Mutational analysis of an antibody Fv designed against a DUF493 protein

The target was a bacterial DUF493 domain-containing protein: MKEKPKIDYPCEWSYTIITTDSDGMMKEVENLLGGKEYILTLSKKSSKGKYTSYNLTIMVKDEEERNSYFQGLQSINLIKFLI

The starting Fv, numbered sequentially along each chain, was: VH: QVQLPESGPRLVKPSETLSLTCSVSGEIDEDDLYLWTWIRQHPGKGLEWIGNIFGFGVTNYSPSLKTRLTISIDTSKNQFYLRLNSATAADTAVYYCARLRLVERGGIYLPTAIDVWGQGTTVTVSS VL: DIVMTQSPLSLPVTPGEPASISCRSSQSLLNSNGNNYLDWYLQKPGQSPQLLIYLASNRASGVPDRFSGSGSGTYFTLKISRVEAEDVGVYYCMQSFFSPYTFGQGTKVEIK

Here is the predicted structure of the unmutated complex.
Amino acid sequence: MKEKPKIDYPCEWSYTIITTDSDGMMKEVENLLGGKEYILTLSKKSSKGKYTSYNLTIMVKDEEERNSYFQGLQSINLIKFLI
Amino acid sequence: QVQLPESGPRLVKPSETLSLTCSVSGEIDEDDLYLWTWIRQHPGKGLEWIGNIFGFGVTNYSPSLKTRLTISIDTSKNQFYLRLNSATAADTAVYYCARLRLVERGGIYLPTAIDVWGQGTTVTVSS
Amino acid sequence: DIVMTQSPLSLPVTPGEPASISCRSSQSLLNSNGNNYLDWYLQKPGQSPQLLIYLASNRASGVPDRFSGSGSGTYFTLKISRVEAEDVGVYYCMQSFFSPYTFGQGTKVEIK
């Protein structure tokens, strides 16, 4: 099958967060990632404003750390979907 | 009962863009958590997830196709689209549009259940 | 990527007899919410796939009682208690636990 891009670590990695409570989500992300340098950027809103997406960018040193951040973010109840 | 007919050119020349449209017979609501999905099936092979899009435009792409892939949606037309640039013979397949549910269980939202599939359209990439 | 491996790849059956198909994943599909993100689909000859089982064990609407799913973690089974002629086709498992979402290679069920 076709090769997919190999990830060279360390690198910047971006997660997509979908939430219904932006302020609460931002606080929980800071609680999880305080002490790390990350960027959290508004991306899209649904037409009635029920859902808002954000891009979270952070340096990851290897696949294990990338997965660890994913799992930590996934545990935040205010994050309705994580990519 | 939702139906998802696929449409678009059935023959694509190498290096050109493969473009397909999925017409949703029902309404696409930006505040529903459905993942509008493209899946393909290569000749004599199994199914491959290509990517999906929420009604409000957030996308998720297969890493193997990401650099060539664009999925977009127009809720006013109840349609979503597949563009795959720089087509090669390896892109020859039956292409399905599909509806994947995003389901809440115990406060966790994860996808499960592709409950509607289109009829599929064969796209051949050849000179 | 989570690799999904089905067994057997070809399954000749006699109508009226039971049948069983297994699916193994390279990583656990069990979420902390207690659910396994594993679905089963059937593609009958000349048709699009159709959903049979979702979240490992839930039958989709309209799916006959003779189909059942079980398993947890990395090993899952689809059982047909009494195979009927209309059950022929290719069966696929799919994981939706972690992107990219991946399918097993398929199990072709045919009448002997």
């Amino acid at each position: 099958m076709k090769e997919k891009p190999k990830i060279d670590y360390p690198c910047e990695w971006s997660y997509t967060i979908i939430t219904t409570d932006s302020d609460g989500m931002m606080k929980e992300v800071e609680n999880l990632l305080g002490g790390k340098e990350y960027i959290l950027t508004l991306s899209k809103k649904s037409s009635k404003g029920k859902y808002t997406s954000y891009n979270l960018t952070i340096m990851v040193k290897d696949e294990e750390e990338r997965n660890s951040y994913f799992q930590g973010l996934q545990s935040i109840n205010l994050i309705k979907f994580l990519i | 009962q939702v139906q998802l007919p696929e449409s678009g050119p059935r023959l694509v020349k190498p290096s050109e863009t493969l473009s397909l449209t999925c017409s949703v017979s029902g309404e696409i609501d930006e505040d529903d958590l459905y993942l509008w999905t493209w899946i393909r099936q290569h000749p004599g092979k199994g199914l491959e997830w290509i990517g999906n899009i929420f009604g409000f435009g957030v996308t998720n792409y297969s890493p193997s196709l990401k650099t060539r892939l664009t999925i977009s949606i127009d809720t006013s037309k109840n349609q979503f689209y597949l563009r795959l640039n720089s087509a090669t013979a390896a892109d020859t397949a039956v292409y399905y549009c599909a509806r994947l549910r995003l389901v809440e269980r115990g406060g966790i939202y994860l996808p499960t259940a592709i409950d509607v599939w289109g009829q599929g359209t064969t796209v051949t990439v050849s000179s | 990527d989570i690799v999904m491996t089905q067994s057997p790849l070809s399954l000749p059956v006699t109508p009226g007899e039971p049948a069983s198909i297994s699916c193994r994943s390279s990583q656990s599909l069990l979420n902390s919410n207690g659910n396994n993100y594993l679905d089963w689909y059937l593609q009958k000859p000349g048709q699009s796939p159709q959903l049979l089982i979702y979240l490992a064990s839930n039958r989709a609407s309209g799916v006959p009682d003779r189909f059942s799913g079980s398993g947890s973690g990395t090993y899952f089974t689809l059982k047909i208690s009494r195979v009927e002629a209309e059950d022929v086709g290719v069966y696929y498992c799919m994981q939706s636990f972690f992107s990219p979402y991946t399918f097993g290679q398929g199990t072709k069920v045919e009448i002997k």

All structures and effects on binding were computed, and none was tested experimentally.

(1) The first step, heavy-chain Val58Leu, lengthened a CDR-H2 side chain that rested on target Ile18. The resulting interface was predicted to be far less stable, and the starting design remained the parent. Leucine reached target Thr16 as well as Ile18, but light-chain Asp1 lost its salt bridge to target Lys4. This strand surface may suit a compact side chain.

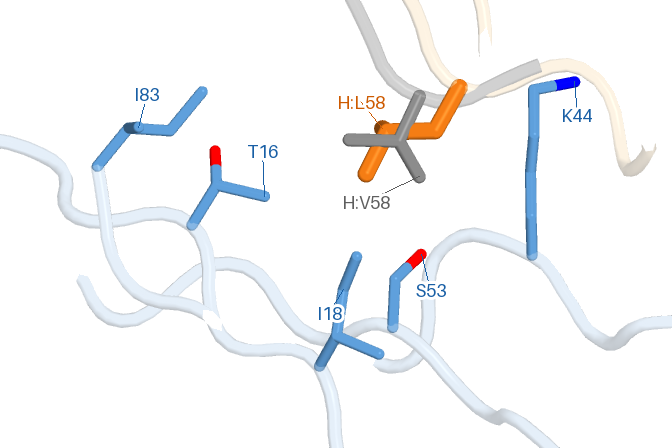
Heavy-chain Val58Leu near target Thr16 and Ile18, with the old side chain gray, the new one orange and target residues blue. Each close-up shows one of several predicted models, with close polar atoms joined by dashes; only those that persist from model to model count as bonds in the text.

(2) Heavy-chain Glu30Asp shortened a CDR-H1 residue that hydrogen-bonded to the backbone of target Ser47. Predicted binding held, and the parent was kept. Aspartate preserved that bond, added one to the Ser47 side chain and touched target Ser46, suggesting that this loop accepts either acid.

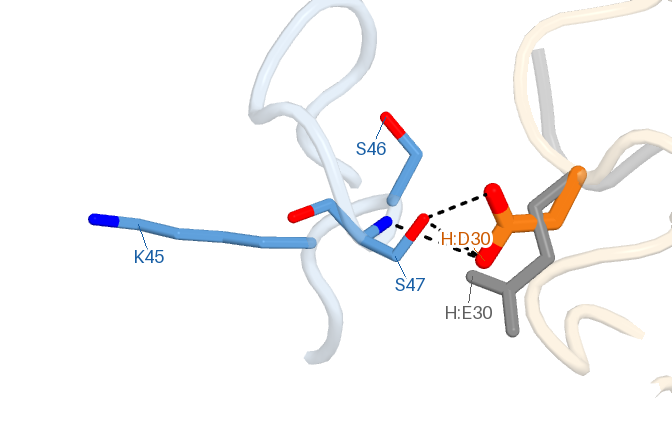
Heavy-chain Glu30Asp beside target Ser46 and Ser47.

(3) Heavy-chain Glu30Asp+Asp31Glu+Val58Leu combined both earlier mutations with a change at Asp31, which bonded to target Ser46 and touched Lys48 and Lys50. Binding was expected to decrease relative to the parent. Glu31 added hydrogen bonds to the target backbone at Ser47, Lys48 and Lys50, while the other two residues repeated their earlier contacts. Leu58, damaging alone, was the likeliest liability.

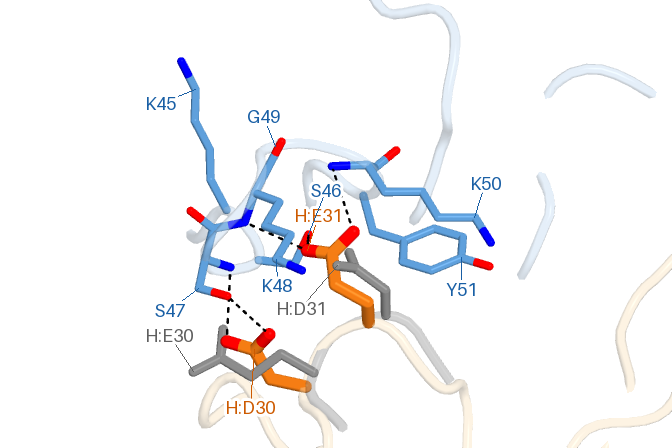
Heavy-chain Glu30Asp+Asp31Glu along target residues Lys45 to Tyr51.

(4) Heavy-chain Asn60Leu+Tyr109Ser altered residues touching target Ile83 and Lys80, respectively, and light-chain Asn31Thr altered one with no steady contact. Together they left a weaker predicted binder. Leu60 still met Ile83 and Ser109 bonded to the Lys80 backbone. Heavy-chain Glu104 gained a salt bridge to Lys80, while the bridge to target Lys4 disappeared. No single mutation could be blamed.

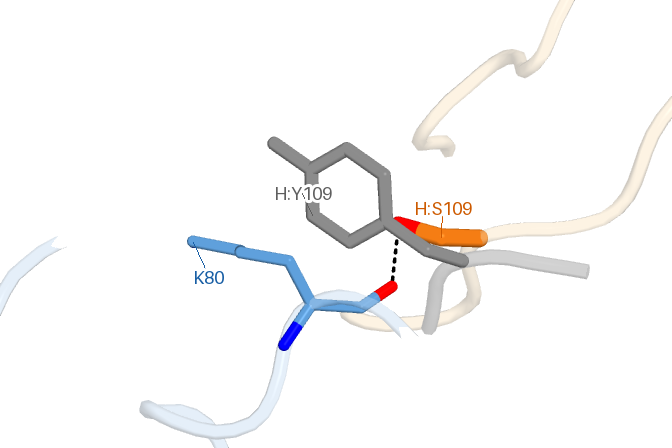
Heavy-chain Tyr109Ser beside target Lys80.

(5) Heavy-chain Phe56Leu replaced a CDR-H2 ring lying against target Ile18, Lys45, Ser46 and Tyr51. The modelled interface was much less stable. Leucine touched target Lys44, Lys45 and Ser46 but reached neither Ile18 nor Tyr51, which also lost their contacts with heavy-chain Val58 and Leu33. The broad aromatic ring probably bridged strand and loop in a way leucine could not.

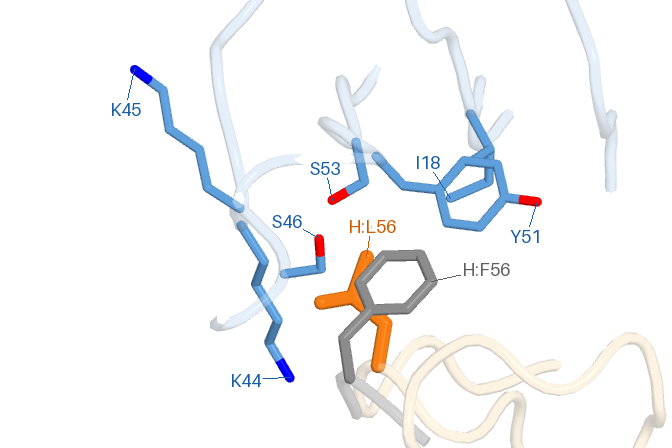
Heavy-chain Phe56Leu among target Ile18, Lys45, Ser46 and Tyr51.

(6) Heavy-chain Phe54Tyr+Ile108Tyr+Pro111Arg changed Phe54, which touched target Ile18 and Phe81, Ile108, which had no steady partner, and Pro111, which also met Phe81. Predicted binding worsened greatly. The pose shifted, although those contacts survived, Tyr108 bonded to target Asn77 and Arg111 to the backbone of target Leu82. Placing a hydroxyl and a charge against a hydrophobic patch may have cost more than the new bonds returned.

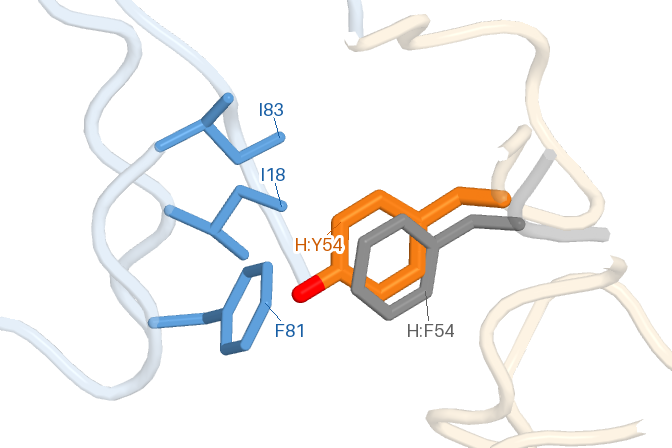
Heavy-chain Phe54Tyr near target Ile18, Phe81 and Ile83.

(7) Heavy-chain Leu102Lys+Ile108Pro was paired with light-chain Phe98Tyr; Leu102 had touched target Phe81, and Phe98 target Phe70. Binding was expected to stay level with the parent, which was retained. Lys102 made no steady contact, Pro108 settled against target Gln74, Ile76 and Asn77, and Tyr98 kept Phe70 while bonding to target Gln71. Gains and losses may have cancelled, or each been small.

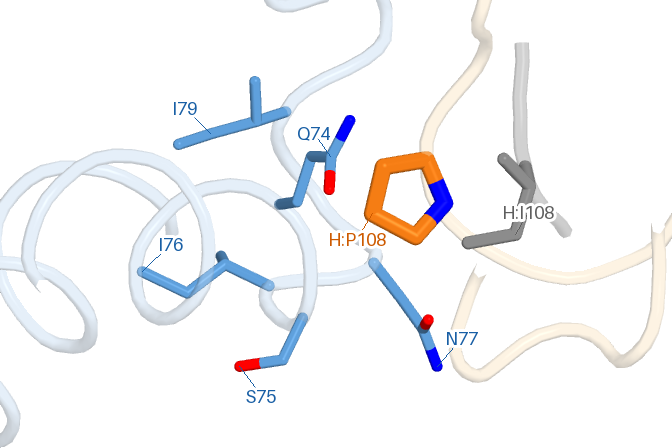
Heavy-chain Ile108Pro beside target Gln74, Ile76 and Asn77.

(8) Heavy-chain Leu33Ile+Val58Tyr+Tyr109Gln changed residues contacting target Tyr51, Ile18 and Lys80, respectively. It left a far weaker predicted binder. The complex could not be modelled reliably, so no contacts explained the result, although extra bulk at position 58 was again a suspect.

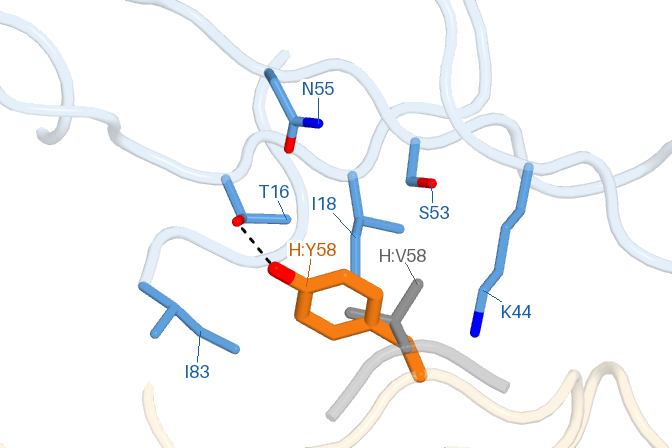
Heavy-chain Val58Tyr with target Thr16, Ile18 and Ser53.

(9) Heavy-chain Asp31Glu alone lengthened the acid that met target Ser46, Lys48 and Lys50. The interface was predicted to be more stable, and this variant became the parent. Glutamate kept the Ser46 bond and added bonds to the target backbone at Ser47, Lys48 and Lys50. One extra methylene apparently brought the carboxylate within reach of the loop's amide groups, a benefit probably masked by Leu58 in step 3.

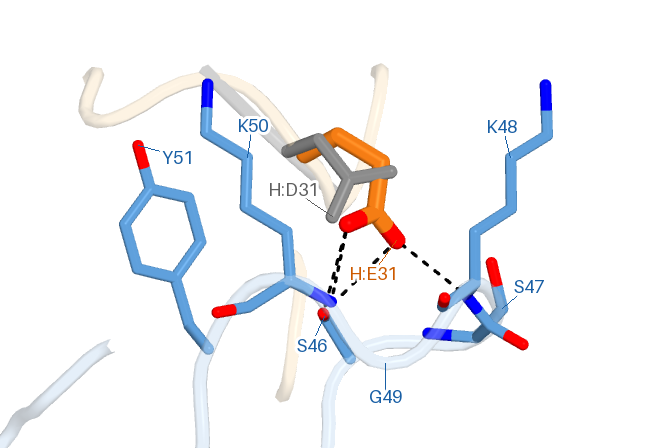
Heavy-chain Asp31Glu at the target loop from Ser46 to Tyr51.

(10) Heavy-chain Leu110Val+Pro111Ile came with light-chain Thr102Trp. Leu110 had grazed target Gln74, Pro111 had met target Phe81, and Thr102 had no steady partner. Computed binding held, leaving the parent unchanged. Val110 lost contact, Ile111 stayed on Phe81 and Trp102 reached target Lys2. Phe81 thus seemed to tolerate another nonpolar neighbour.

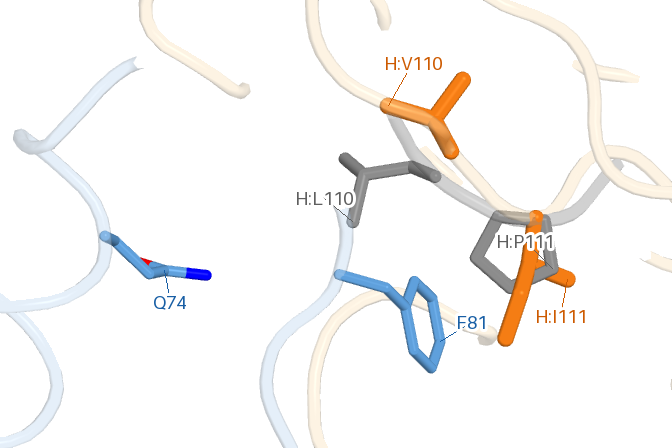
Heavy-chain Leu110Val+Pro111Ile near target Gln74 and Phe81.

(11) Heavy-chain Glu30Leu+Glu31Thr+Tyr109Glu replaced both acids bonded to the target's Ser46–Lys50 loop and the ring against its Lys80. Binding was expected to fall sharply. In a shifted pose, Glu109 still engaged Lys80, but neither Leu30 nor Thr31 held the target. Losing the loop's hydrogen bonds was the likeliest cause.

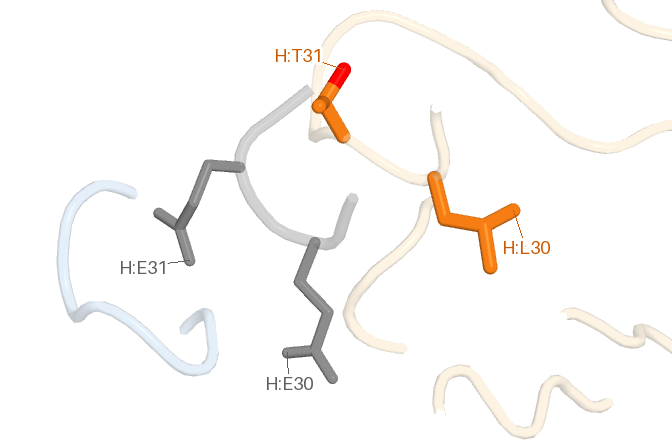
Heavy-chain Glu30Leu+Glu31Thr, with the parent overlaid on the new pose and no target residue near enough to draw.

(12) Heavy-chain Gly107Tyr+Ile108Gln and light-chain Ser32Ala changed three residues without steady target contacts. They left a stronger predicted binder, and all were carried forward. In CDR-H3, both new residues touched target Asn77, the Tyr107 backbone bonded to target Lys80, and Gln108 bonded to the target backbone at Gln74, Ile76 and Ile79. Ala32 stayed unengaged. The glutamine amide plausibly satisfied exposed backbone groups where a helix gives way to a loop, although its contribution was not isolated.

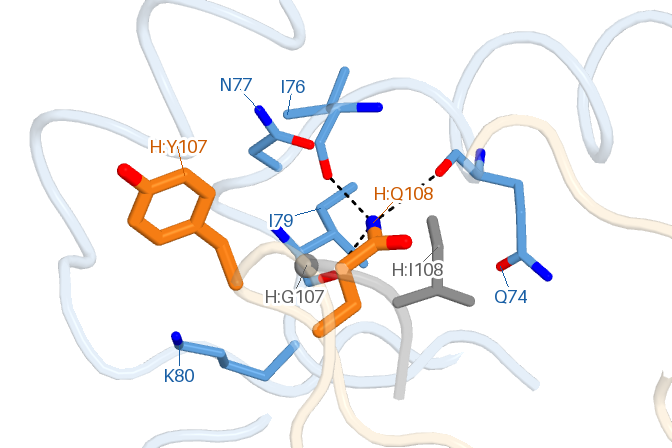
Heavy-chain Gly107Tyr+Ile108Gln beside target Gln74, Asn77 and Lys80.

(13) Heavy-chain Asn60Val+Arg105Ile+Gln108Asn altered the neighbour of target Ile83, an unengaged arginine and the newly introduced glutamine. The modelled interface was less stable. Val60 kept Ile83 and Ile105 stayed free, but Asn108 bonded only to target Ile79. The pose shifted, and heavy-chain Glu31 lost part of its hold on the loop. Asparagine may have been too short to span the same backbone groups.

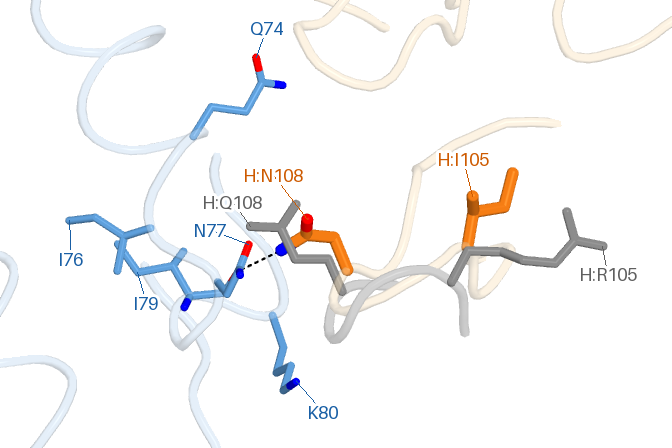
Heavy-chain Arg105Ile+Gln108Asn with target Gln74, Ile76 and Ile79.

(14) Heavy-chain Glu30Asp+Leu110Trp+Thr112Val changed the acid bonded to target Ser47 and two CDR-H3 residues lacking steady contacts. Predicted binding improved, and the variant became the parent. Asp30 kept the Ser47 bonds and nestled against target Ser46 and Ser47, while heavy-chain Glu31 regained a backbone bond to target Lys48. Trp110 only brushed target Gln74, and Val112 remained unengaged. Since Glu30Asp alone had been neutral, the contacts did not clearly explain the gain.

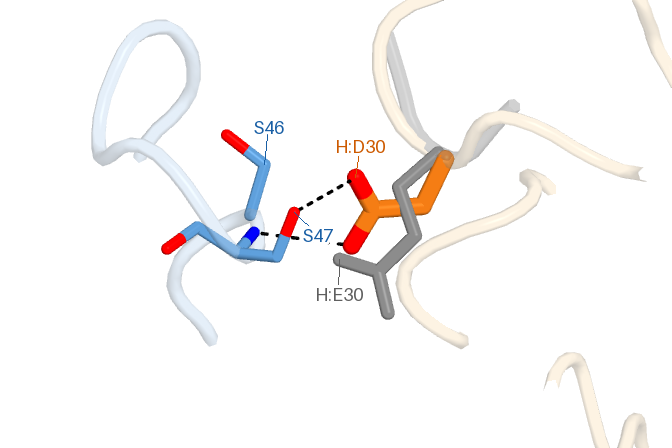
Heavy-chain Glu30Asp next to target Ser46 and Ser47.

(15) Light-chain Phe98Val removed the CDR-L3 ring that touched target Phe70. Binding was expected to stay level, and the parent was kept. Valine made no steady contact, suggesting that this aromatic pairing contributed little.

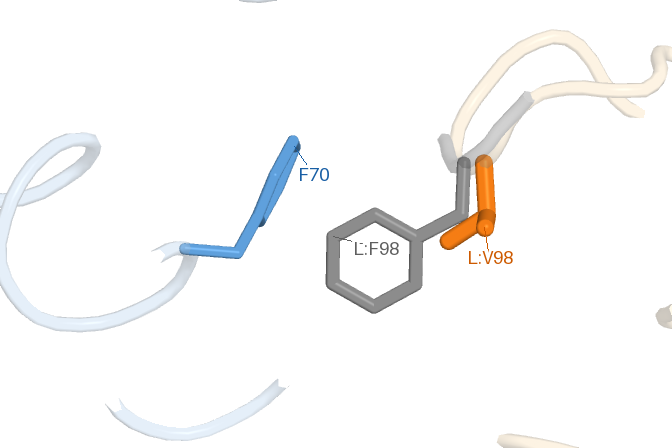
Light-chain Phe98Val near target Phe70.

(16) Heavy-chain Leu102Ile moved the branch point of a side chain touching target Phe81. It left an equally good predicted binder and was not adopted. Isoleucine lost that contact, while heavy-chain Leu33 regained target Tyr51. As in step 7, the Leu102 contact appeared dispensable.

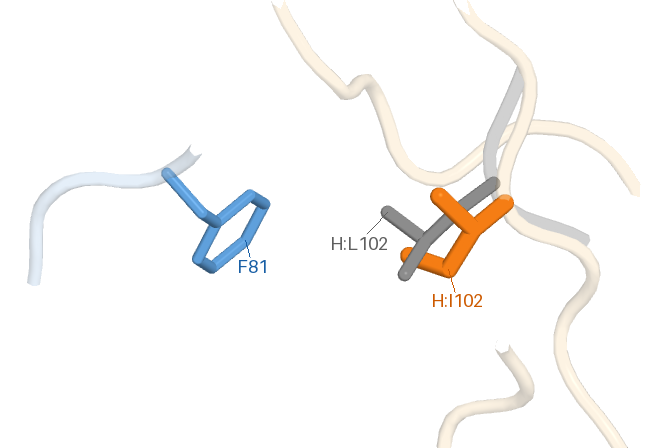
Heavy-chain Leu102Ile near target Phe81.

(17) Heavy-chain Glu31Asp+Phe56Met+Val58Tyr changed the acid bonded along the target's Ser46–Tyr51 loop and two residues resting on its Ile18. The interface was predicted to be far less stable. Asp31 lost the loop hydrogen bonds, and Met56, like leucine earlier, missed target Ile18 and Tyr51. Tyr58 made broad contacts and bonded to target Ser43 and Ser53, but heavy-chain Phe54 and Asn60 lost target Phe81 and Ile83, respectively. Earlier steps suggested that all three mutations could have contributed.

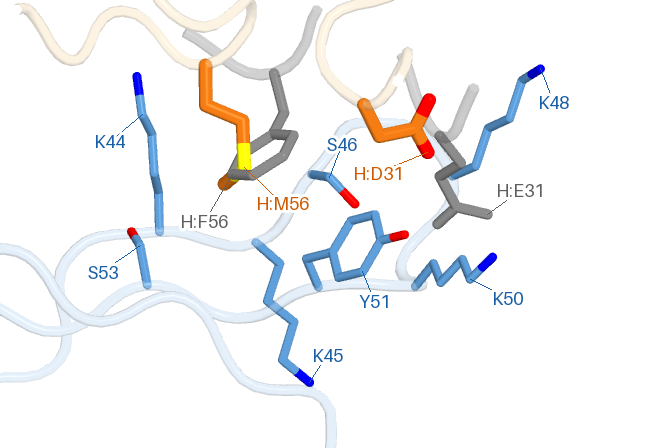
Heavy-chain Glu31Asp+Phe56Met among target Lys44, Ser46 and Tyr51.

The best design was that of step 14, predicted to bind far better than the start, with a confidently modelled interface. It carried heavy-chain Glu30Asp+Asp31Glu+Gly107Tyr+Ile108Gln+Leu110Trp+Thr112Val and light-chain Ser32Ala.

Its sequence was: VH: QVQLPESGPRLVKPSETLSLTCSVSGEIDDEDLYLWTWIRQHPGKGLEWIGNIFGFGVTNYSPSLKTRLTISIDTSKNQFYLRLNSATAADTAVYYCARLRLVERGYQYWPVAIDVWGQGTTVTVSS VL: DIVMTQSPLSLPVTPGEPASISCRSSQSLLNANGNNYLDWYLQKPGQSPQLLIYLASNRASGVPDRFSGSGSGTYFTLKISRVEAEDVGVYYCMQSFFSPYTFGQGTKVEIK

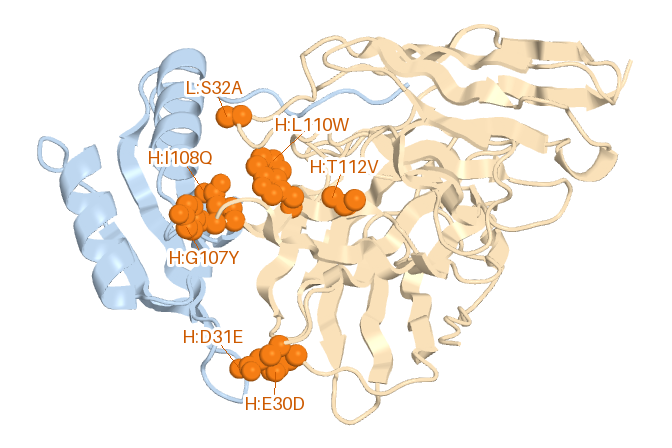
The final complex, with the target pale blue, the binder pale orange and side chains differing from the start as orange spheres.

Overall, the predictions favored a heavy-chain interface with a hydrophobic centre and hydrogen bonds to the target backbone on either side. The target's Ser46–Tyr51 loop was best served by glutamate at heavy-chain position 31, the only improvement isolated, with either acid at 30. The strand surface around target Ile18 and Phe81 favored heavy-chain Phe56 and a compact Val58, probably with nonpolar residues at 54 and 111. The target's Gln74–Lys80 stretch favored heavy-chain Gln108, introduced together with Tyr107. Heavy-chain position 102 and light-chain position 98 were tolerant. The predictions argued against enlarging Val58 or removing the Phe56 ring and, less directly, against removing the acids at 30 and 31, shortening Gln108 or placing polar groups at 54 and 111, even when such variants gained contacts.